Nanobody replacements at the surface of a bacterial acyl carrier protein

A phenylalanine, set in a helix among leucines and serines, marked the site examined on a bacterial acyl carrier protein. The binder was a nanobody (VHH), and residues were numbered sequentially along each chain, not by an antibody scheme.

Target sequence: MTQVDTSLSESIAKLIEQASSGLVTQQLALDERSNLLEKGFSSLSFLQLIDSIETTYGVYIDLEEDTTFLGRVSGIVRFLKEQNVE

Starting nanobody sequence: EVQLLESGGGEVQPGGSLRLSCAASGFTFSDYDNSWYRQAPGKQREWVSTIDSDGALLYAESVKGRFTISRDNAKNTLYLQMSSLRAEDTAVYYCATLDLSSPGGYIILRVYWGQGTLVTVKP

Backbone model:
Amino acid sequence: MTQVDTSLSESIAKLIEQASSGLVTQQLALDERSNLLEKGFSSLSFLQLIDSIETTYGVYIDLEEDTTFLGRVSGIVRFLKEQNVE
Amino acid sequence: EVQLLESGGGEVQPGGSLRLSCAASGFTFSDYDNSWYRQAPGKQREWVSTIDSDGALLYAESVKGRFTISRDNAKNTLYLQMSSLRAEDTAVYYCATLDLSSPGGYIILRVYWGQGTLVTVKP
């Protein structure tokens, strides 16, 4: 994981913890061995995470397109980099 | 085929009540998290309430104490009982169902939206 990925990854892990009201800690969010649903995210947690990502990074996530990237921090990082977010 | 059909919208006076319904076909509502959203003219779609697959109830702060979400599993129907309605509740209300799964450890998120039902709270 590069230094840029680590910084963005930590920012996303914080949003994940906030979206789950602390159920998924930042440390657990960064564990890539399981996805957020397996860690206990509900559909509401995902929708709150999506809103937080859009607000924080100024991007749009279309729920009618493929959203499988939302399951892991690495997927979210890749999505954001495709949107020219650092 | 998967369909969500909202009904029950209309015009009401401030302080009035309405009950919205969302009938599902092509899937079983109780297997999923089910939500109501709303969109006022010129605004982004806003989350209102969710009943999760375990039956836990969640509300946006702006509607707590005034709106009640429920689900009739035998009729495969989601409801939103709205009371103490205000002008700012005027919006198109959408039923939404999220299908979350992780086959093979990969998350699949699918969202089904209804067509919406208009609620207008008159001045």

Every structure and outcome here reflects a computational prediction of the interface, and none was measured in a laboratory. Each mutant was made from the running best and compared with it. The starting nanobody could not be placed on the target with confidence.

The first mutant, L58A+I107V+I108V, raised predicted affinity and became the running best. The nanobody now had a defined position, with A58 in CDR2 against target L44 and V107 in CDR3 against target N35, F46 and G71. Binder V108 only grazed target T68. All three side chains had become smaller, which may have let the loops settle onto the surface, but their separate contributions were unknown.

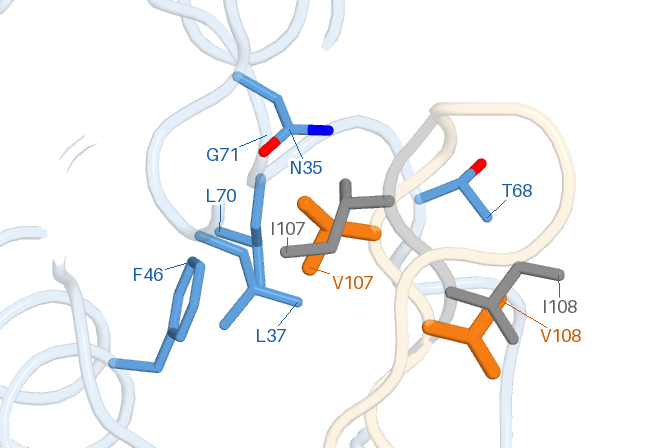
I107V and I108V near target N35, F46, T68 and G71, with old side chains in gray, new ones in orange and target residues in blue. These views use one predicted model apiece and draw its polar contacts as dashes; the text follows the consensus of the predictions, so the two can differ.

L98I+G105E+Y106D left predicted affinity about the same and was not kept. Binder I98 met target L47 as the leucine had. Binder E105 retained the glycine's backbone hydrogen bond to target N35 and added a backbone hydrogen bond and a salt bridge to target R72. Binder D106 rested on target T68, which the tyrosine had only brushed. Exposed charge pairs compete with water, which could explain the lack of net benefit.

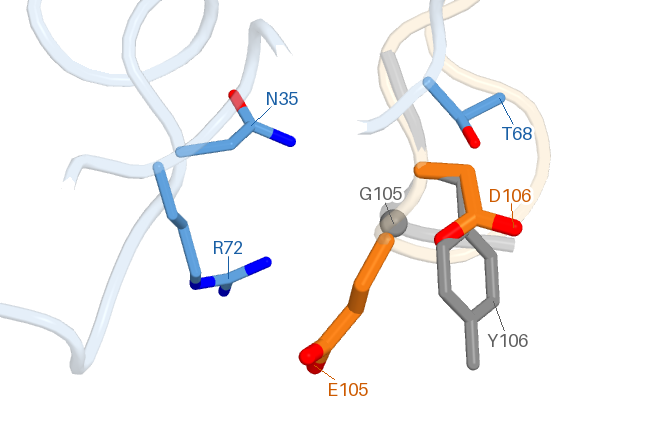
G105E and Y106D with target N35, T68 and R72.

With D33Q+L100T, predicted affinity was essentially unchanged, and the running best stood. Binder D33 had hydrogen-bonded to target S43 and the backbone of L44, while binder L100 had covered target L37, S42 and F46. Both new residues made only glancing contact. The nanobody shifted, losing its salt bridge to target E64 among other contacts, but bringing its Y106 onto target S43 and F46, which perhaps compensated.

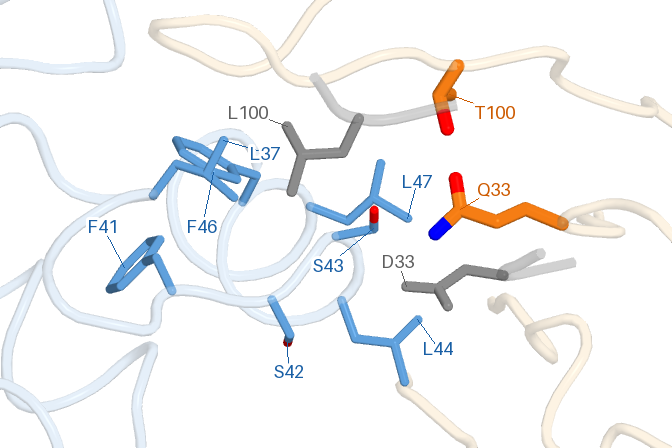
D33Q and L100T with target L37, S42, S43, L44 and F46.

R110K made no appreciable difference to predicted affinity and was set aside. Neither arginine nor lysine at this CDR3 position held a lasting contact with the target, and the positive charge was conserved. Elsewhere, binder A58 gained a contact with target Q48.

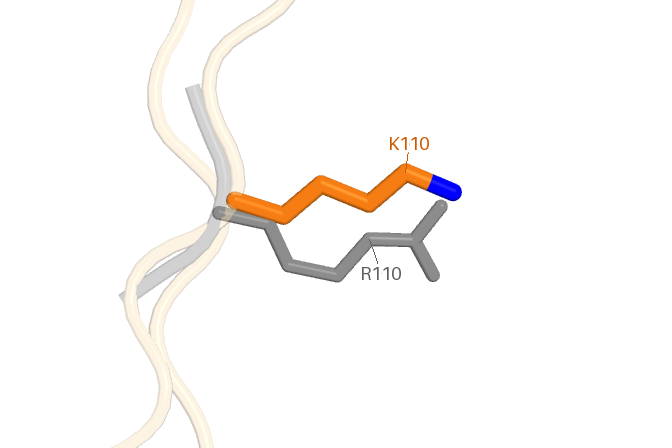
R110K, with no target residue close enough to be drawn.

S102N+Y106E was predicted to stabilize the complex, and both replacements were carried forward. Binder S102 had hydrogen-bonded to target N35 and lain against L37. The asparagine kept both interactions and added a hydrogen bond to target E38, consistent with the longer reach of its amide. Binder E106 settled on target T68, where the tyrosine had made little contact. Either replacement, or both, could have produced the gain.

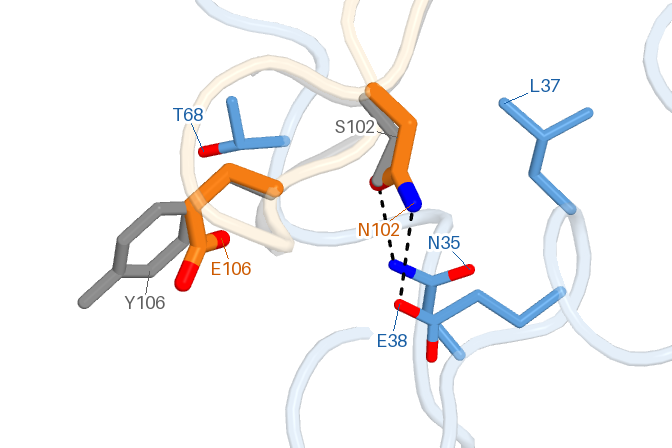
S102N and Y106E with target N35, L37, E38 and T68.

D52F+L100V+V107T lowered predicted affinity and was discarded. Binder F52 stayed on target L44, but the shorter V100 lost the leucine's contact with target S42. Binder T107 hydrogen-bonded to target N35 and still met F46, while losing G71. Thinner nonpolar cover around target F46 was one possible cause. The framework also gained contacts with target L44 and L47 but gave up those with Y60, L63 and E64.

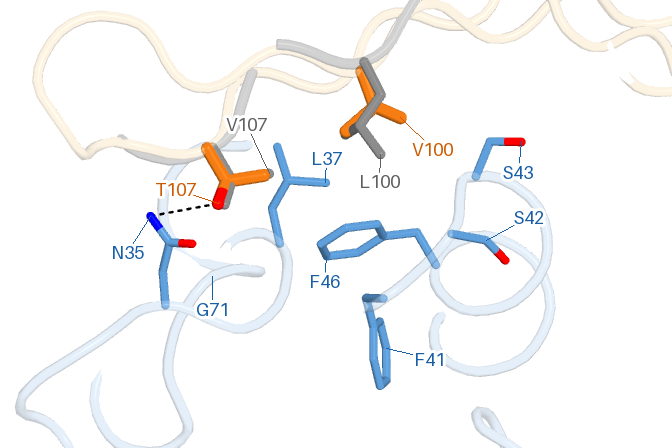
V107T and L100V with target N35, L37, S42, F46 and G71.

For L98Y, predicted affinity held level, so the leucine remained. Binder L98 had touched target S43 and L47, whereas the tyrosine met only L47. Binder D33 gained a hydrogen bond to the backbone of target S43. Position 98 appeared to tolerate an aromatic ring without profiting from it.

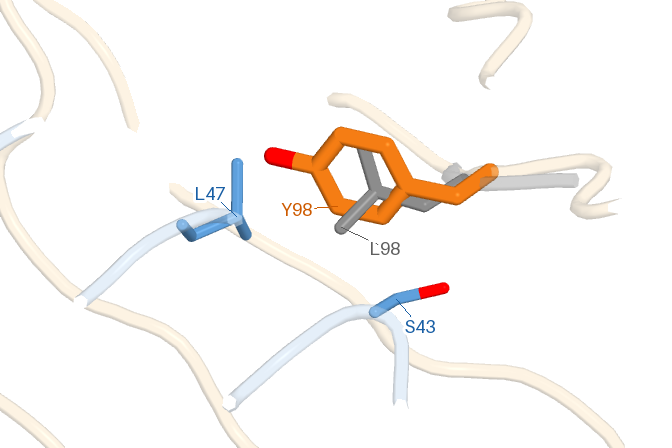
L98Y with target S43 and L47.

T50N+G105I was predicted to destabilize the complex severely and was dropped. Binder T50 had lain against target L44 and L47, and the backbone of binder G105 had hydrogen-bonded to target N35. The mutant could not be placed reliably, leaving no new contacts to inspect. A polar amide may have suited the two leucines poorly, or the branched isoleucine may have restricted the CDR3 backbone.

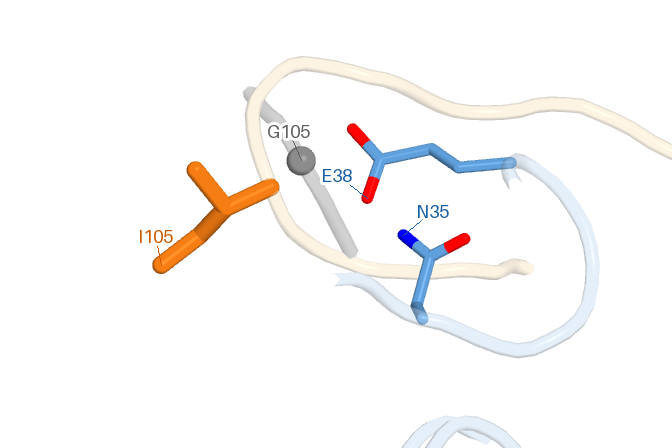
G105I with target N35 and E38.

V111A raised predicted affinity and joined the running best. The alanine touched target L63 as the valine had, while binder L109 gained contact with that same leucine and binder W47 reached target L47. Because it was made alone, this replacement could be credited with the gain. The smaller side chain probably gave other nonpolar groups room to approach.

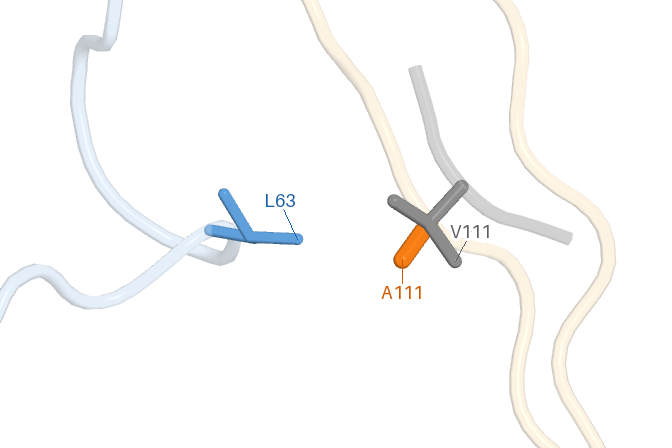
V111A with target L63.

With A58Y+G105T+L109T, predicted affinity fell sharply, and none of the three was kept. Binder A58 had contacted target L44, and the binder G105 backbone had bonded to target N35. Binder L109 had rested on target L63 while its backbone hydrogen-bonded to target T67. No dependable arrangement emerged for the mutant. Crowding at position 58, a stiffer loop at 105 and lost nonpolar surface at 109 were all plausible causes.

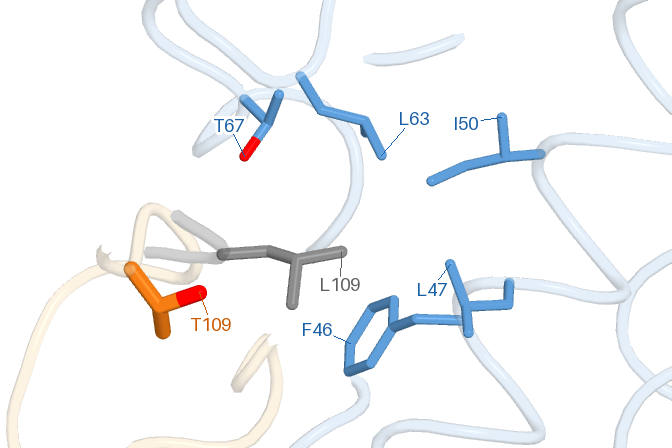
L109T with target F46, L47, I50, L63 and T67.

V107L was predicted to destabilize the complex, so the valine stayed. Binder V107 had fitted against target N35, F46 and G71. The leucine kept target F46 but exchanged the other two for L37 and L70. Since both side chains are nonpolar, the loss suggested that shape mattered here, with the compact valine fitting better than the longer leucine.

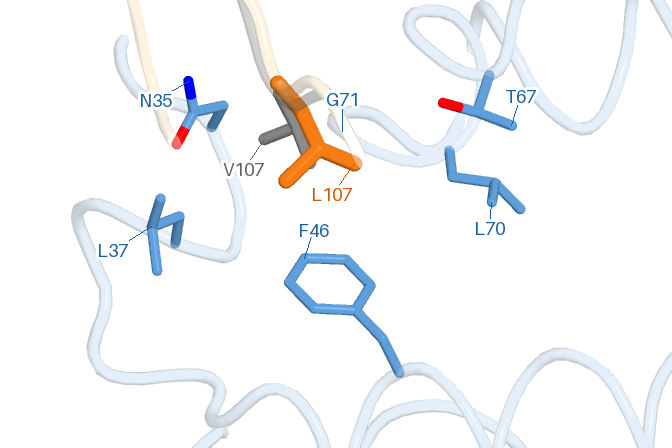
V107L with target N35, L37, F46, L70 and G71.

After L57T, predicted affinity rose, and this mutant became the running best. Both leucine and threonine at this CDR2 position only skimmed target L44. Elsewhere, contact with target S43 passed from binder L100 to binder L98. These small differences did not explain the improvement.

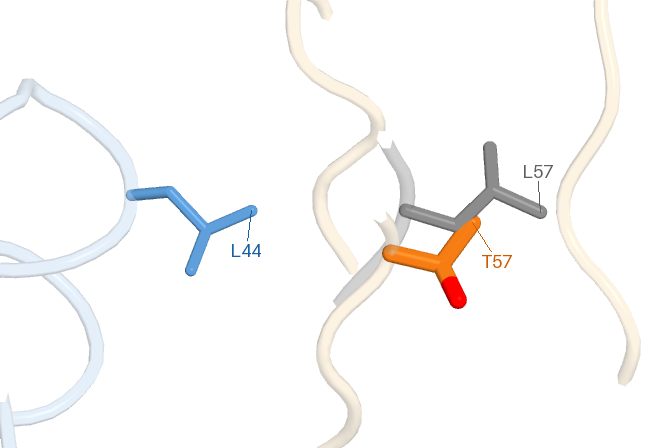
L57T with target L44.

D33R+L100F+G105N caused a large fall in predicted affinity and was rejected. Binder R33 preserved the hydrogen bond to target S43. Binder F100 met target S43 and F46 but lost the leucine's contacts with L37 and S42. Binder N105 lacked the glycine's backbone bond to target N35, and binder N102 no longer bonded to target E38. Disruption of this part of CDR3 seemed to outweigh the contacts gained elsewhere.

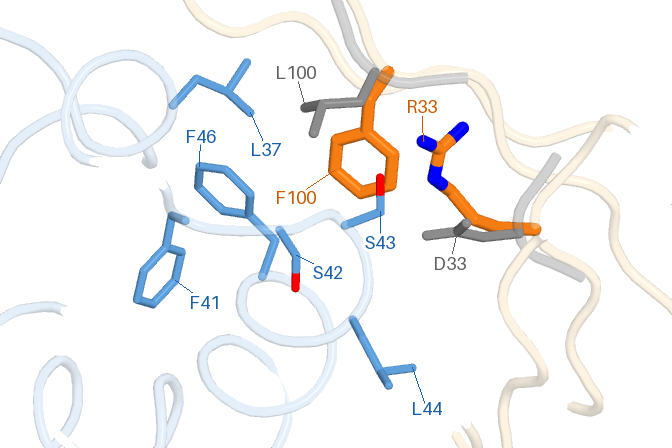
L100F and D33R with target L37, S42, S43, L44 and F46.

A56V+T57E+N102S reduced predicted affinity, leaving the running best in place. Binder V56 made fuller contact with target L44 than the alanine had, while binder E57 lost the threonine's faint contact there. Back at position 102, serine kept the hydrogen bond to target N35 but lost E38 and L37. This agreed with the earlier gain involving asparagine, although neither mutant isolated that position.

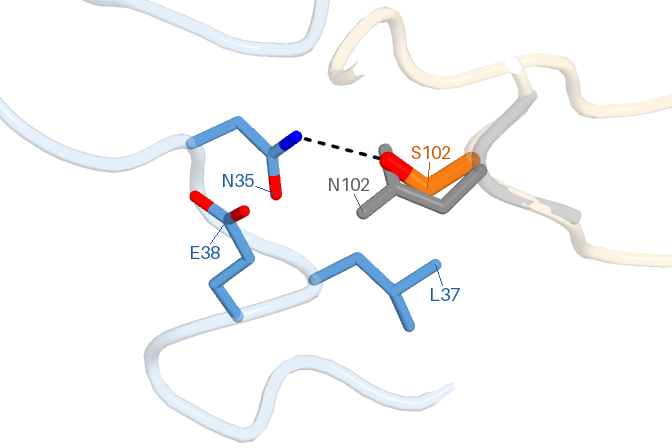
N102S with target N35, L37 and E38.

S53K+D99Y+S101G was predicted to stabilize the complex and was adopted. Binder positions 53 and 99 had no persistent target contact before or after, and position 101 remained at the fringe of target L37. Binder L100 regained target S43, while binder A58 left target L44 and binder L98 left target S43 and L47. The contacts did not account for the gain, which might have reflected loop shape or the more positive net charge.

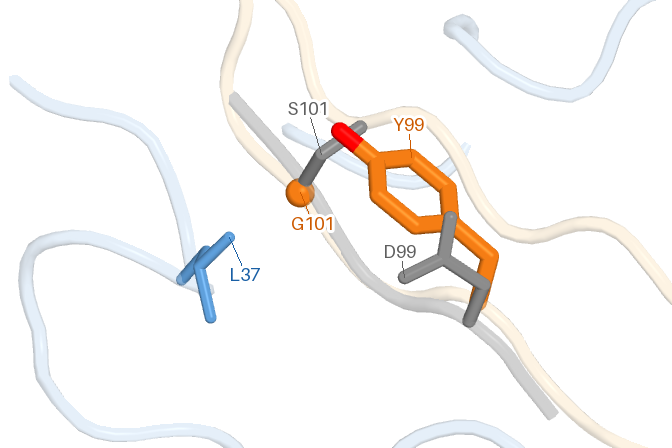
S101G and D99Y with target L37.

With S35R+D52N+L109F, predicted affinity fell steeply, and the mutant was not retained. Binder R35 and N52 made no lasting target contact, whereas the serine had grazed target L47 and the aspartate had rested on target L44. Binder F109 kept the interactions with target L63 and T67 and spread onto S43, F46, L47 and I50. Despite further new contacts, binder D33 lost its hydrogen bond to target S43, and the framework lost contacts with target Y60 and L47. The larger ring may have made its own contacts at the expense of others.

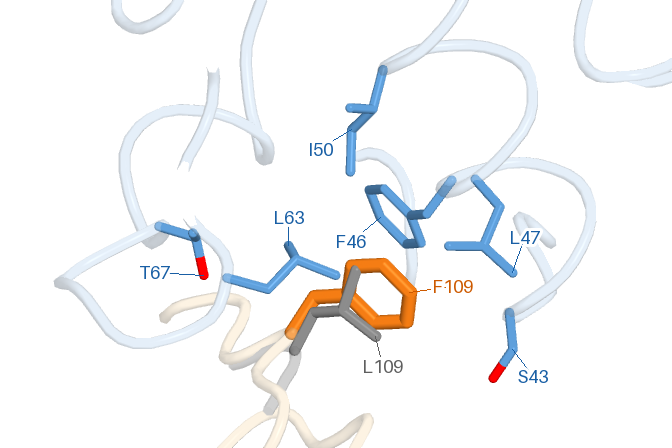
L109F with target S43, F46, L47, I50, L63 and T67.

The best design overall was the one produced by S53K+D99Y+S101G, which also carried L57T, L58A, S102N, Y106E, I107V, I108V and V111A. Its predicted affinity was far above that of the starting nanobody, and its interface was modelled with confidence.

Final nanobody sequence: EVQLLESGGGEVQPGGSLRLSCAASGFTFSDYDNSWYRQAPGKQREWVSTIDKDGATAYAESVKGRFTISRDNAKNTLYLQMSSLRAEDTAVYYCATLYLGNPGGEVVLRAYWGQGTLVTVKP

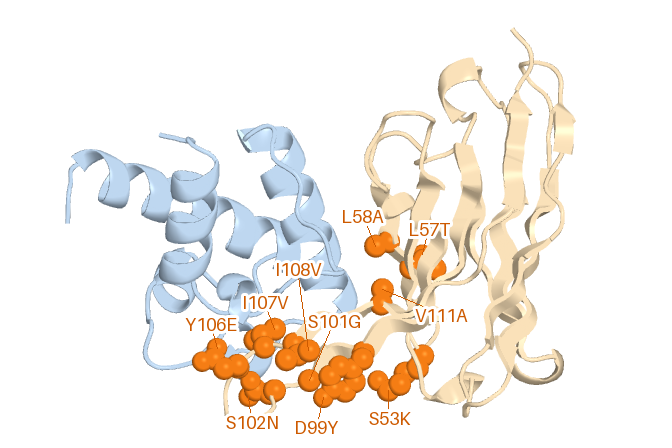
The whole final complex, with the target in pale blue, the binder in pale orange and side chains that differ from the start as orange spheres.

The predictions favored a binder that covered target F46 and its surroundings with moderately sized aliphatic side chains from CDR3. Binder L100 lay across target L37, S42, S43 and F46, binder V107 fitted against target N35, F46 and G71, and binder L109 met target L63 while its backbone bonded to T67. Beside these, the favored polar groups were an amide at binder 102, reaching target N35 and E38, and a backbone hydrogen bond from binder 105 to target N35. Small side chains were preferred at binder 57 and 111, where threonine and alanine each raised predicted affinity alone.

Outside CDR3, the favored design placed its short T50 and D52 side chains on target L44, its A58 on target Q48, and its D33 in a hydrogen bond with target S43. The framework also carried part of the interface. Binder W47 lay on target L47 and D51, binder Q44 met target Y60, and binder R45 and W113 held target E64 through a salt bridge and a hydrogen bond, respectively.

The clearest replacement to avoid was leucine at binder 107. The predictions also argued against disturbing binder T50, D52 or L109, or placing valine or phenylalanine at 100, although these were tested only in combinations and threonine at 100 was tolerated with a shift of the nanobody. Glycine was the safest choice at binder 105, where isoleucine, threonine and asparagine each accompanied a large predicted loss, while glutamate preserved the backbone bond and was tolerated. Overall, the predictions favored compact side chains that kept the surrounding hydrogen bonds intact over bulkier ones that added contacts of their own.